Researcher: A lone proline sits in a loop beside the helices that form our site on the target, the bacterial ribonuclease VapC.

The target sequence is: MKTVFVDTNIFLRYLTADDPIKYEKCRELFNRAVNGKVSLLTSEMVIAELIWTLQSFYKVAKDEVIEKITVVISTPNLIIPNSGIIAEALIIYSRKNIDYIDAYNSVFMKHHSTSNIYSYDSDFDTIGGIKRIEP

The starting minibinder, 83 residues long, is: MDEFYKRAVKLYKKVKKILKEVEKEHKKGNEKRKKELKEELFSFLKKEKPNGKGLSKLAKSAIKLIDDKDESLSKLEKIIEEQ

A model of the two together, with the target as the first chain:
């Protein structure tokens, strides 16, 4: 079974339903993935773009964005590199007033046994187990 | 919404609600209530039995919401994985 890449706009049509015809086609695609009829791939960058777009362009509330993303990345036969890091990042994101990217990087650091970060972003001061330093 | 995603939303919302209550009671030091909430979470997860990798991953992700700072909740994750 050939794996096919899914870009951000496919997730957007499904999650926002802003185009009913395309929504139905995307819904059917994800159902085929759930049923093992197709193999899908997407990237960490698509997931990050999706979160940002839902919040910034579509004005979806943070709690709803986290629910939608957590649920959709759980799709069977949707391959996402580092999906475990993404899942942990969503947890931190849900509990702290920081950007998703900062939450993601904090988990990425943990998975690489690294706790010190060069950054001008004081949001990292609120994340346990991380020491922020400036050059 | 298709049946898989309905189940995924149901699982996410229930675990989120329970984990939030566990955190609240943990801060109060109410160990009896915290234990009751943990047992409710166990019962729900056993009943729903996440099928497929997707739902199991969702359950594990939700458990990590508690485990960040509470070692007693890492035991919860292990019990769920043994299902």
């Amino acid at each position: 079974m050939k794996t096919v890449f899914v870009d951000t706009n496919i997730f957007l049509r499904y999650l926002t339903a802003d185009d009913p015809i395309k929504y139905e086609k995307c819904r059917e695609l994800f159902n085929r993935a759930v049923n093992g009829k197709v193999s899908l791939l997407t990237s960490e960058m698509v997931i990050a773009e999706l979160i940002w777009t839902l919040q910034s362009f579509y004005k979806v509330a943070k709690d709803e964005v986290i629910e939608k993303i957590t649920v959709v990345i759980s799709t069977p036969n949707l391959i996402i590199p580092n999906s475990g890091i993404i899942a942990e990042a969503l947890i931190i994101y849900s509990r702290k007033n920081i950007d998703y990217i900062d939450a993601y990087n904090s988990v990425f650091m943990k998975h690489h046994s690294t706790s010190n970060i060069y950054s001008y972003d004081s949001d990292f001061d609120t994340i346990g187990g991380i020491k922020r330093i400036e050059p | 919404m298709d049946e898989f995603y309905k189940r995924a939303v149901k699982l996410y919302k229930k675990v989120k609600k329970i984990l939030k209550e566990v955190e609240k009671e943990h801060k109060k030091g109410n160990e009896k209530r915290k234990k009751e909430l943990k047992e409710e979470l166990f019962s729900f997860l056993k009943k729903e039995k996440p099928n497929g990798k997707g739902l199991s991953k969702l359950a594990k992700s939700a458990i990590k919401l508690i485990d960040d700072k509470d070692e007693s909740l890492s035991k919860l994750e292990k019990i769920i994985e043994e299902q």

Modeller: Every structure and outcome here comes from computation, and none from experiment. Each mutant carries substitutions in the binder and is compared with the reference, the best design so far, which it replaces only if it does better.

Researcher: Binder Asp2 forms a salt bridge with target Arg27 and a hydrogen bond with target Asn31, while Lys13 grazes target Glu67. Does D2L with K13H favour binding or disfavour it?

Modeller: Disfavours it, by prediction. Leu2 rests against target Arg27, Phe30 and Asn31, and His13 hydrogen-bonds to target Glu67. The new packing may not repay the lost polar bonds, though either substitution could be responsible.

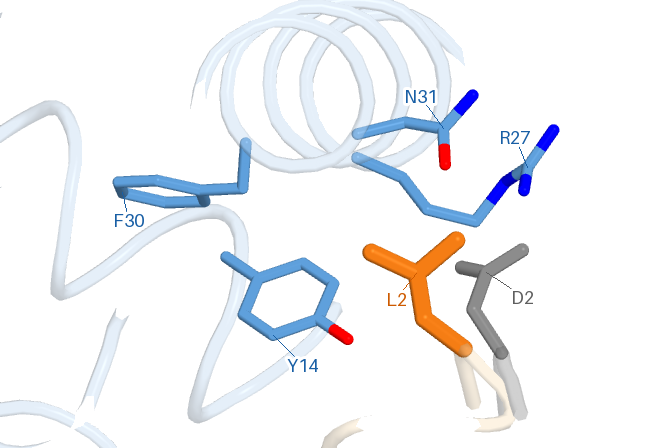
D2L is shown with the old side chain in gray, the new one in orange, and target Tyr14, Arg27, Phe30 and Asn31 in blue. Dashes in these pictures mark polar contacts in a single prediction; the text goes by what most predictions agree on, which may be fewer bonds.

Researcher: Binder Asn51 lies in a loop, without lasting target contact. Is it correct to say that N51G outperforms the reference?

Modeller: Correct; it is predicted to, and becomes the reference. Gly51 makes no lasting contact either, but binder Lys13 now lies against target Glu67. Glycine's flexibility may help the loop settle.

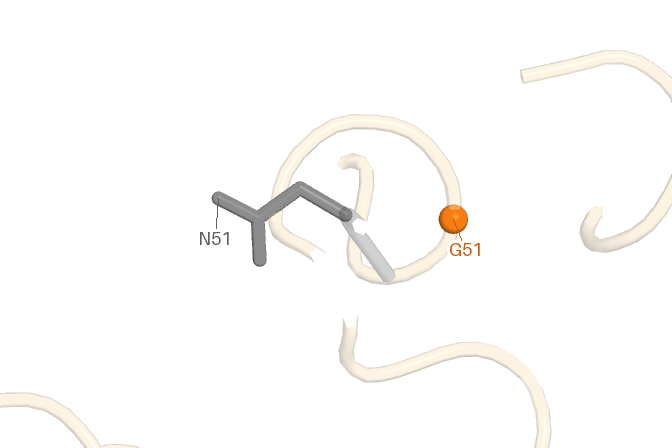
N51G is shown, with no target residue near enough to draw.

Researcher: Binder Met1 has no regular partner, Phe4 in helix 1 sits against target Val34 and Pro76, and Leu65 in helix 3 has a backbone hydrogen bond with target Arg95. True or false: with M1E, F4D and L65K, the binder no longer binds as well.

Modeller: True, it is expected to bind far less well, and no reliable pose emerges. Putting a charge on Phe4's nonpolar patch is a plausible cause.

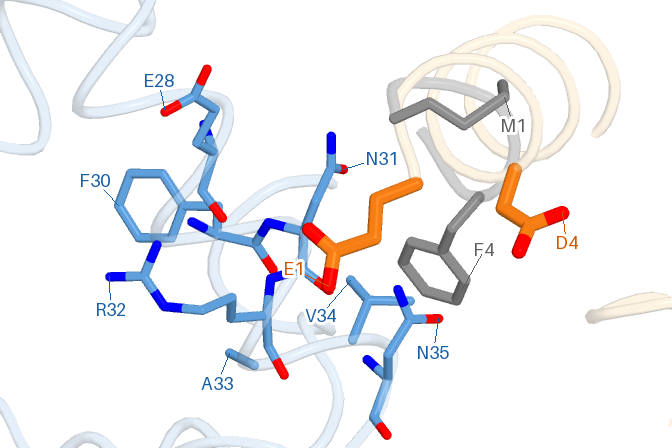
F4D and M1E are overlaid on the earlier pose, near target Phe30, Asn31 and Val34.

Researcher: Assess whether M1Q alone, at that unengaged first position, damages binding.

Modeller: It does; predicted binding suffers. Gln1 brushes target Arg27 and binder Lys16 gains a salt bridge to target Asp63, but binder Asp2, Tyr5 and Lys13 lose packing, which may outweigh the gains.

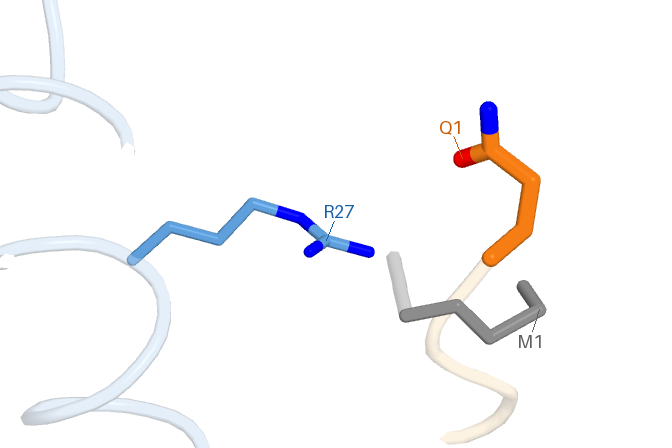
M1Q appears beside target Arg27, with the old binder overlaid on the new pose.

Researcher: Binder Tyr12 lies against target Glu67 and Thr70. Ser61 skims target Thr70, Ala87 and Ile91, and Lys64 meets target Ile91 and Arg95. Do Y12R, S61M and K64L bring about stronger binding?

Modeller: No, modelled binding weakens greatly, leaving no dependable pose. Losing the aromatic ring from helix 1 might contribute, but the substitutions cannot be separated.

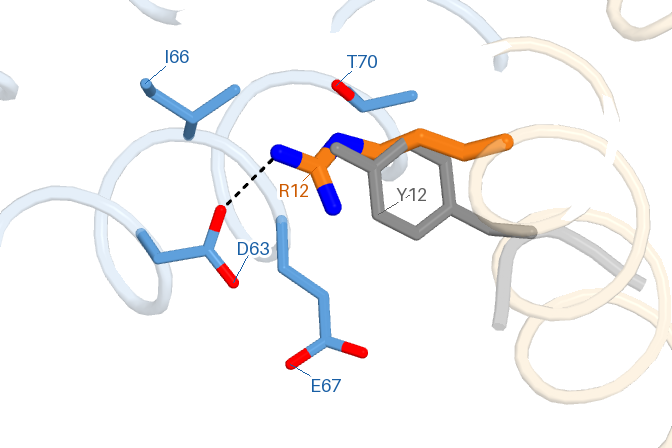
Y12R is shown with target Asp63, Ile66, Glu67 and Thr70.

Researcher: Binder Ala62, in helix 3, has no persistent contact. Does A62L favour binding or disfavour it?

Modeller: Neither, the prediction suggests, so alanine stays. Leu62 just reaches target Thr70, and binder Lys13 trades packing for a salt bridge with target Glu67. The extra bulk seems tolerated but little used.

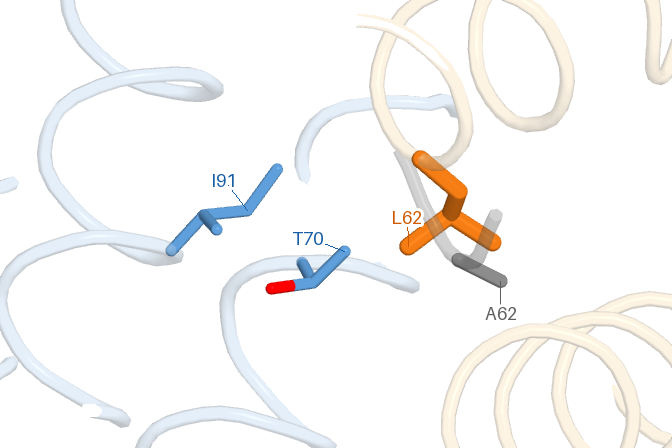
A62L is shown with target Thr70 and Ile91.

Researcher: Binder Ala8 grazes target Val71, Gly54 grazes target Ser74, and Lys64 meets target Ile91 and Arg95. Is it correct that A8F with G54H and K64D outperforms the reference?

Modeller: Incorrect; it is predicted to underperform. Phe8 covers target Thr70, Val71 and Ser74, His54 hydrogen-bonds to target Ile73 and Ser83, and Asp64 only brushes target Lys110. The pose shifts, and binder Tyr5 loses target Phe30, Val34 and Thr75. Perhaps the larger side chains make their contacts by displacing others.

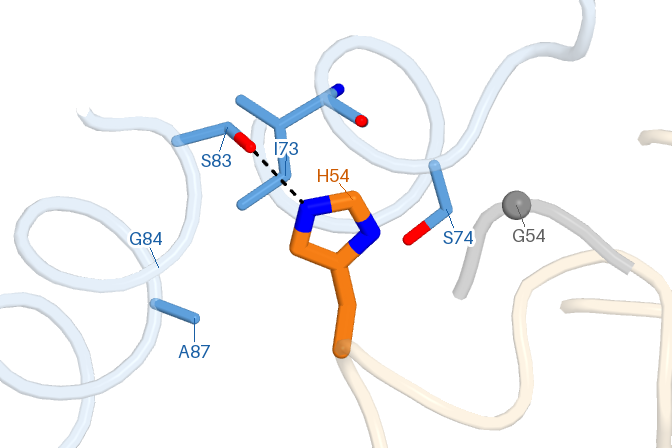
G54H appears near target Ile73, Ser74 and Ser83, with the old binder overlaid on the new pose.

Researcher: True or false: with F4M alone, replacing the ring against target Val34 and Pro76, the binder no longer binds as well.

Modeller: True, computed binding is much poorer, with no trustworthy pose. Methionine is also hydrophobic, so this patch probably needs phenylalanine's flat, rigid shape too.

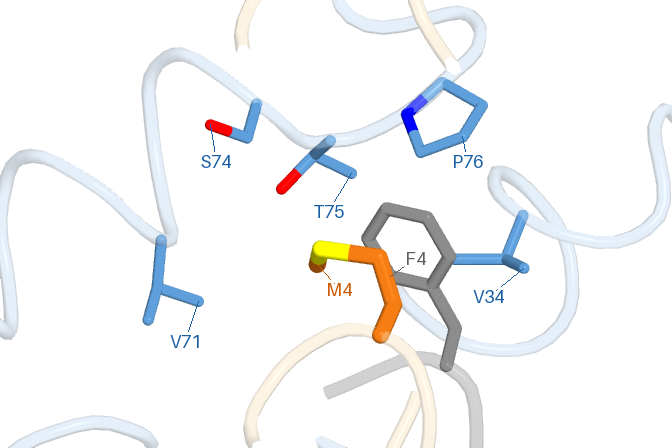
F4M is shown with target Val34, Thr75 and Pro76.

Researcher: Binder Tyr12 contacts target Glu67 and Thr70, Lys64 contacts target Ile91 and Arg95, and loop residue Asp67 skims that arginine. Assess whether Y12E, K64F and D67I damage binding.

Modeller: They do; predicted binding suffers badly, and the binder cannot be placed reliably. Glu12 might be repelled by target Glu67, though the other substitutions may share the blame.

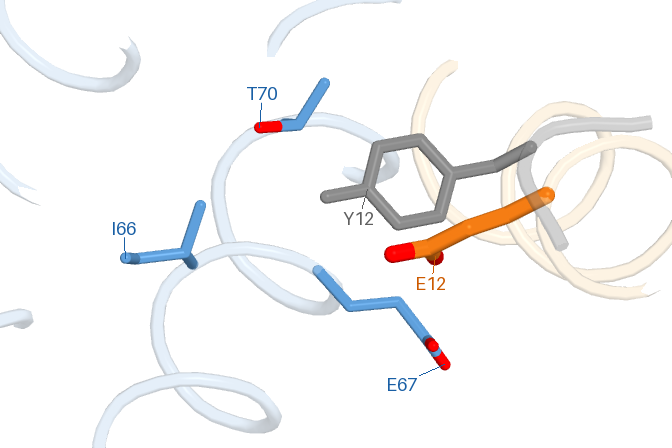
Y12E is overlaid on the earlier pose, near target Ile66, Glu67 and Thr70.

Researcher: Binder Lys46, in helix 2, has no stable contact, and Ser61 lightly touches target Thr70, Ala87 and Ile91. Do K46E and S61G bring about stronger binding?

Modeller: No, predicted binding weakens. Neither new residue engages the target, and binder Asp2 loses packing against target Arg27. Glycine may loosen helix 3, or the charge reversal may matter.

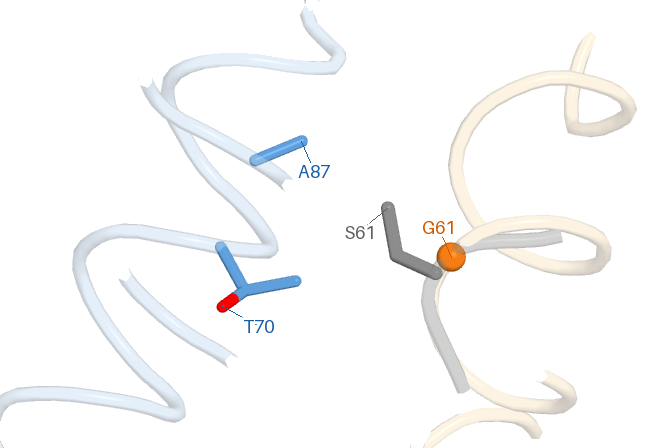
S61G is shown with target Thr70 and Ala87.

Researcher: Binder Phe4 rests on target Val34 and Pro76, Tyr12 on target Glu67 and Thr70, and Leu58 on target Thr70 and Val71. Do F4L, Y12R and L58Q favour binding or disfavour it?

Modeller: They strongly disfavour it in the prediction, and no credible pose remains. Changing all three probably removes too much packing from helices 1 and 3.

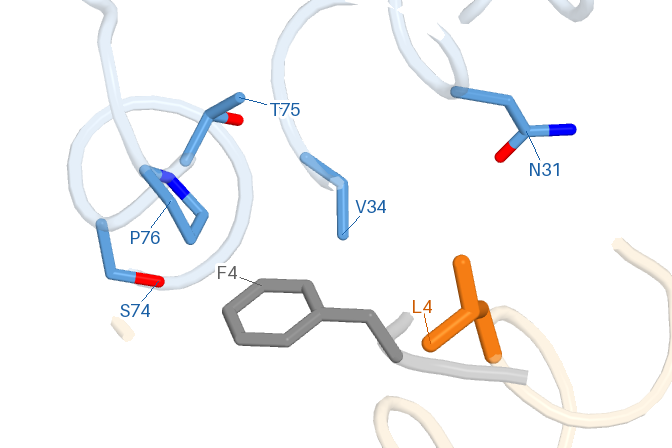
F4L is overlaid on the earlier pose, near target Val34, Thr75 and Pro76.

Researcher: Binder Met1 is unengaged, and binder Ile66 has a backbone hydrogen bond with target Arg95. Is it correct that M1G with I66T outperforms the reference?

Modeller: Incorrect; it underperforms in the model. Gly1 brushes target Asn31, Val34 and Asn35, while Thr66 loses the arginine. Binder Asp2 also loses packing against target Arg27, and these losses may outweigh new polar bonds elsewhere.

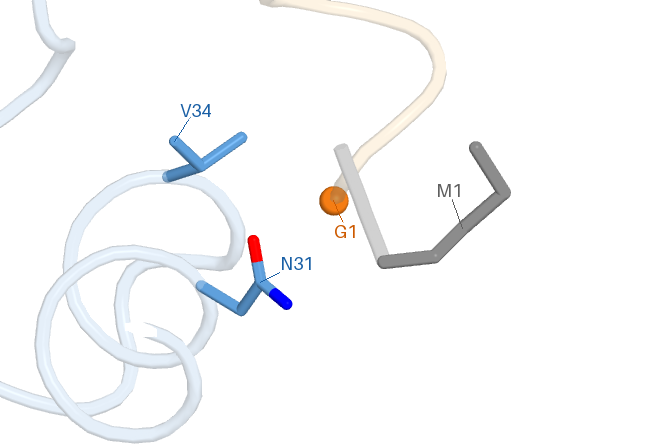
M1G appears near target Asn31 and Val34, with the old binder overlaid on the new pose.

Researcher: M1D, F4D and L65R alter the binder's free first residue, its ring against target Val34 and Pro76, and a backbone partner of target Arg95. True or false: it no longer binds as well.

Modeller: True, predicted binding falls steeply, without a convincing pose. That fits a need for Phe4, which F4M exposes on its own.

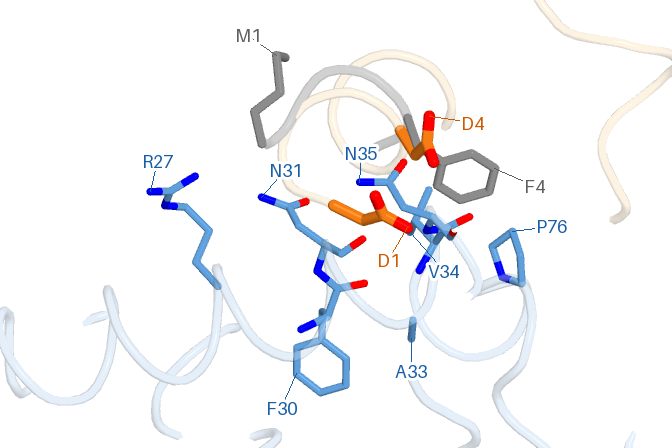
F4D and M1D are overlaid on the earlier pose, near target Asn31, Val34 and Pro76.

Researcher: In binder helix 3, Lys57 just reaches target Ser83, and Leu65 has its backbone bond with target Arg95. Assess whether K57L with L65Y damages binding.

Modeller: It doesn't; predicted binding improves greatly, making this the reference. Leu57 settles against target Ser83 and Gly84, and Tyr65 against target Ile91, Ile92 and Arg95. The pose shifts: binder Glu23 gains a salt bridge with target Arg95, and Tyr5 hydrogen-bonds to target Lys68, while Asp2 loses its salt bridge. Leucine over small residues and a broad ring over isoleucines probably secure helix 3 along its length, but neither earns the credit alone.

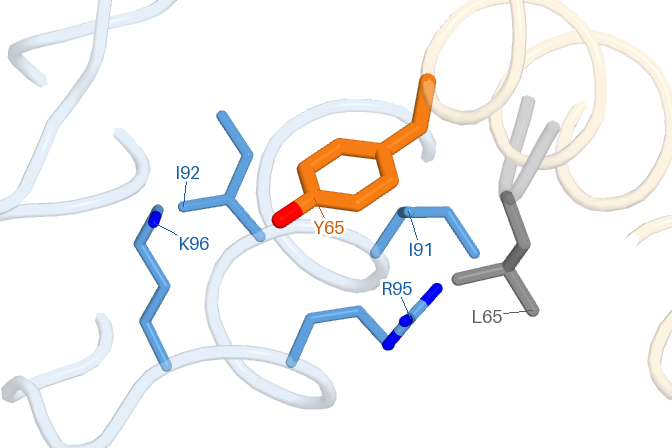
L65Y appears near target Ile91, Ile92, Arg95 and Lys96, with the old binder overlaid on the new pose.

Researcher: F4H, L57I and Y65W alter both those packing residues, plus the binder ring now against target Val34, Thr75 and Pro76. Do they bring about stronger binding?

Modeller: No, computed binding weakens sharply. His4 keeps those partners and adds hydrogen bonds to target Val71 and Ser74. Ile57 meets target Ser83 and Ala87, Trp65 misses target Ile92, and binder Leu58 loses target Ala87 and Leu90. Added hydrogen bonds apparently cannot offset a poorer nonpolar fit.

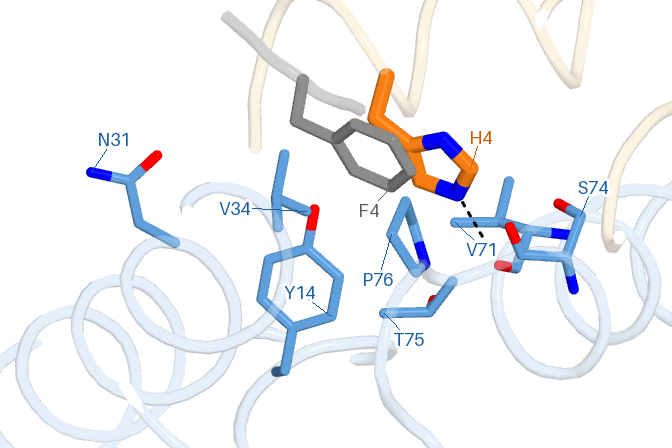
F4H is shown with target Val34, Val71, Ser74, Thr75 and Pro76.

Researcher: Binder Lys64 now forms a salt bridge with target Glu88. Does K64E favour binding or disfavour it?

Modeller: Disfavours it, as modelled. Glu64 has no lasting contact, although binder Met1 gains some. The likely cost is replacing an attractive charge pair with like charges.

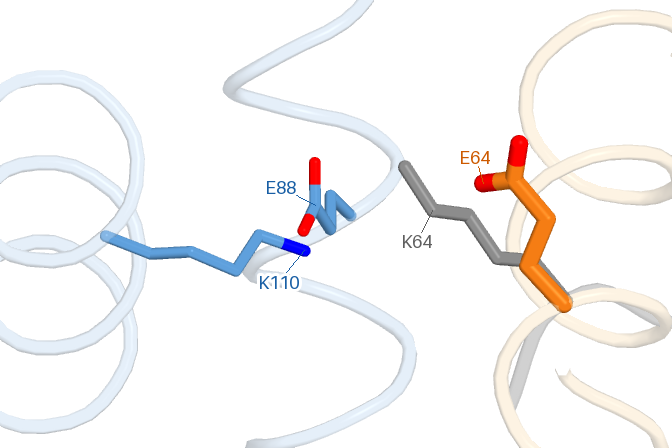
K64E is shown with target Glu88 and Lys110.

Researcher: Binder Asp2 contacts target Tyr14 and Arg27, Leu57 covers target Ser83 and Gly84, and Tyr65 covers target Ile91, Ile92 and Arg95. Is it correct that D2L with L57V and Y65L outperforms the reference?

Modeller: Incorrect; it is predicted to fall far short. Leu2 meets target Asn31, Val57 meets target Ala87, and Leu65 scarcely reaches target Arg95. The smaller helix 3 side chains may cover too little, and Asp2's lost hydrogen bond to target Tyr14 could contribute.

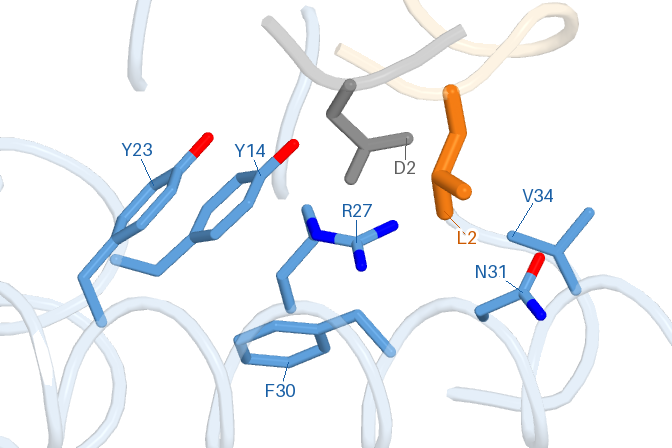
D2L is shown with target Tyr14, Arg27 and Asn31.

Researcher: Binder Glu77, in helix 4, has no regular target partner. True or false: with E77Q, the binder no longer binds as well.

Modeller: True, it is expected to bind much less well. Gln77 is also unengaged. Binder Gly52 loses a backbone hydrogen bond with target Ser74 while Met1 and Asp2 gain contacts, but this does not explain so large a drop.

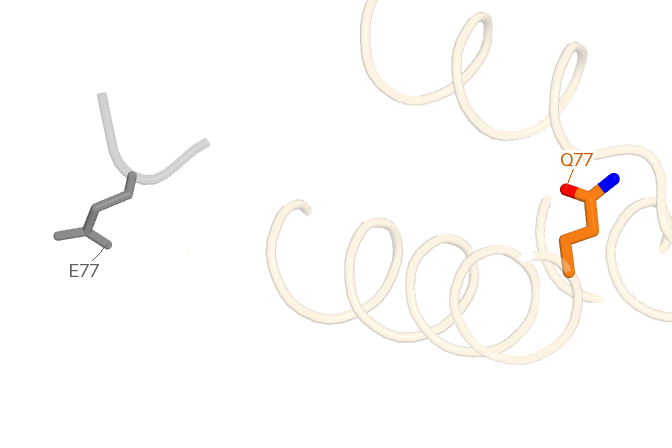
E77Q appears with the old binder overlaid on the new pose and no target residue near enough to draw.

Researcher: Binder Met1 grazes target Tyr23, and binder Asp68 is unengaged. Ser61 sits against target Ala87, Glu88 and Ile91, hydrogen-bonding to that glutamate's backbone. Assess whether M1Q, S61A and D68E damage binding.

Modeller: They don't; predicted binding improves, and all three are kept. Gln1 brushes target Arg27, Glu68 stays unengaged, and Ala61 keeps serine's packing without the hydrogen bond. Alanine may better suit this helical, largely nonpolar spot, but its effect is not isolated, and M1Q alone is unfavourable in the earlier reference.

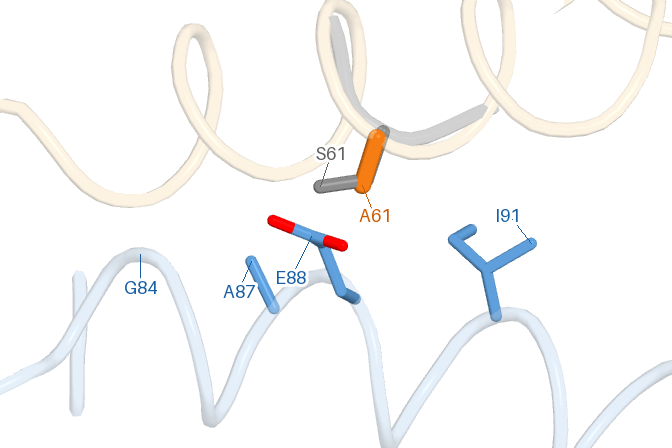
S61A is shown with target Gly84, Ala87, Glu88 and Ile91.

Researcher: Which design is best overall?

Modeller: That last mutant, carrying M1Q, N51G, K57L, S61A, L65Y and D68E. It is predicted to bind far better than the start, with a confidently modelled interface.

Its sequence is: QDEFYKRAVKLYKKVKKILKEVEKEHKKGNEKRKKELKEELFSFLKKEKPGGKGLSLLAKAAIKYIDEKDESLSKLEKIIEEQ

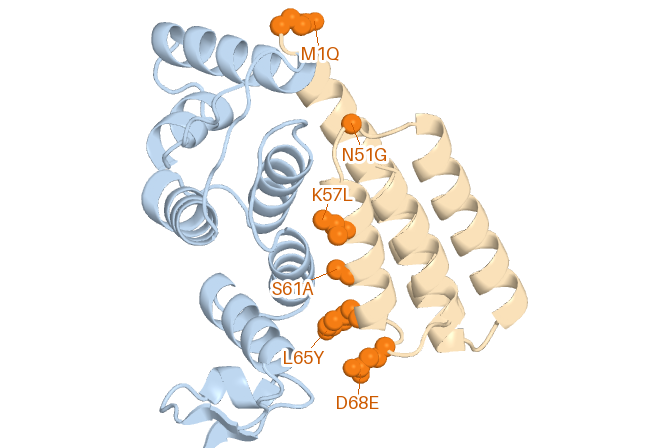
The final complex shows the target in pale blue, the binder in pale orange, and side chains that differ from the start as orange spheres.

Researcher: What does this target want from a binder?

Modeller: The predictions favour two helices presenting well-fitted, mostly nonpolar side chains. On binder helix 1, the clearest preference is for Phe4 against target Val34, Thr75 and Pro76. Tyr5 meets target Tyr14, Lys68 and Val71, and Tyr12 covers target Glu67 and Thr70.

On binder helix 3, they favour Leu57 over target Ser83 and Gly84, Leu58 against target Thr70, Ala87, Leu90 and Ile91, a small Ala61, and Tyr65 across target Ile91, Ile92 and Arg95, although this evidence comes from combined substitutions. Single substitutions support a positive Lys64 opposite target Glu88, a flexible Gly51, and keeping Glu77.

They argue against replacing Phe4, even with methionine, or making position 64 acidic. More tentatively, they discourage charge at position 12, leucine at position 2, and smaller side chains at 57 and 65.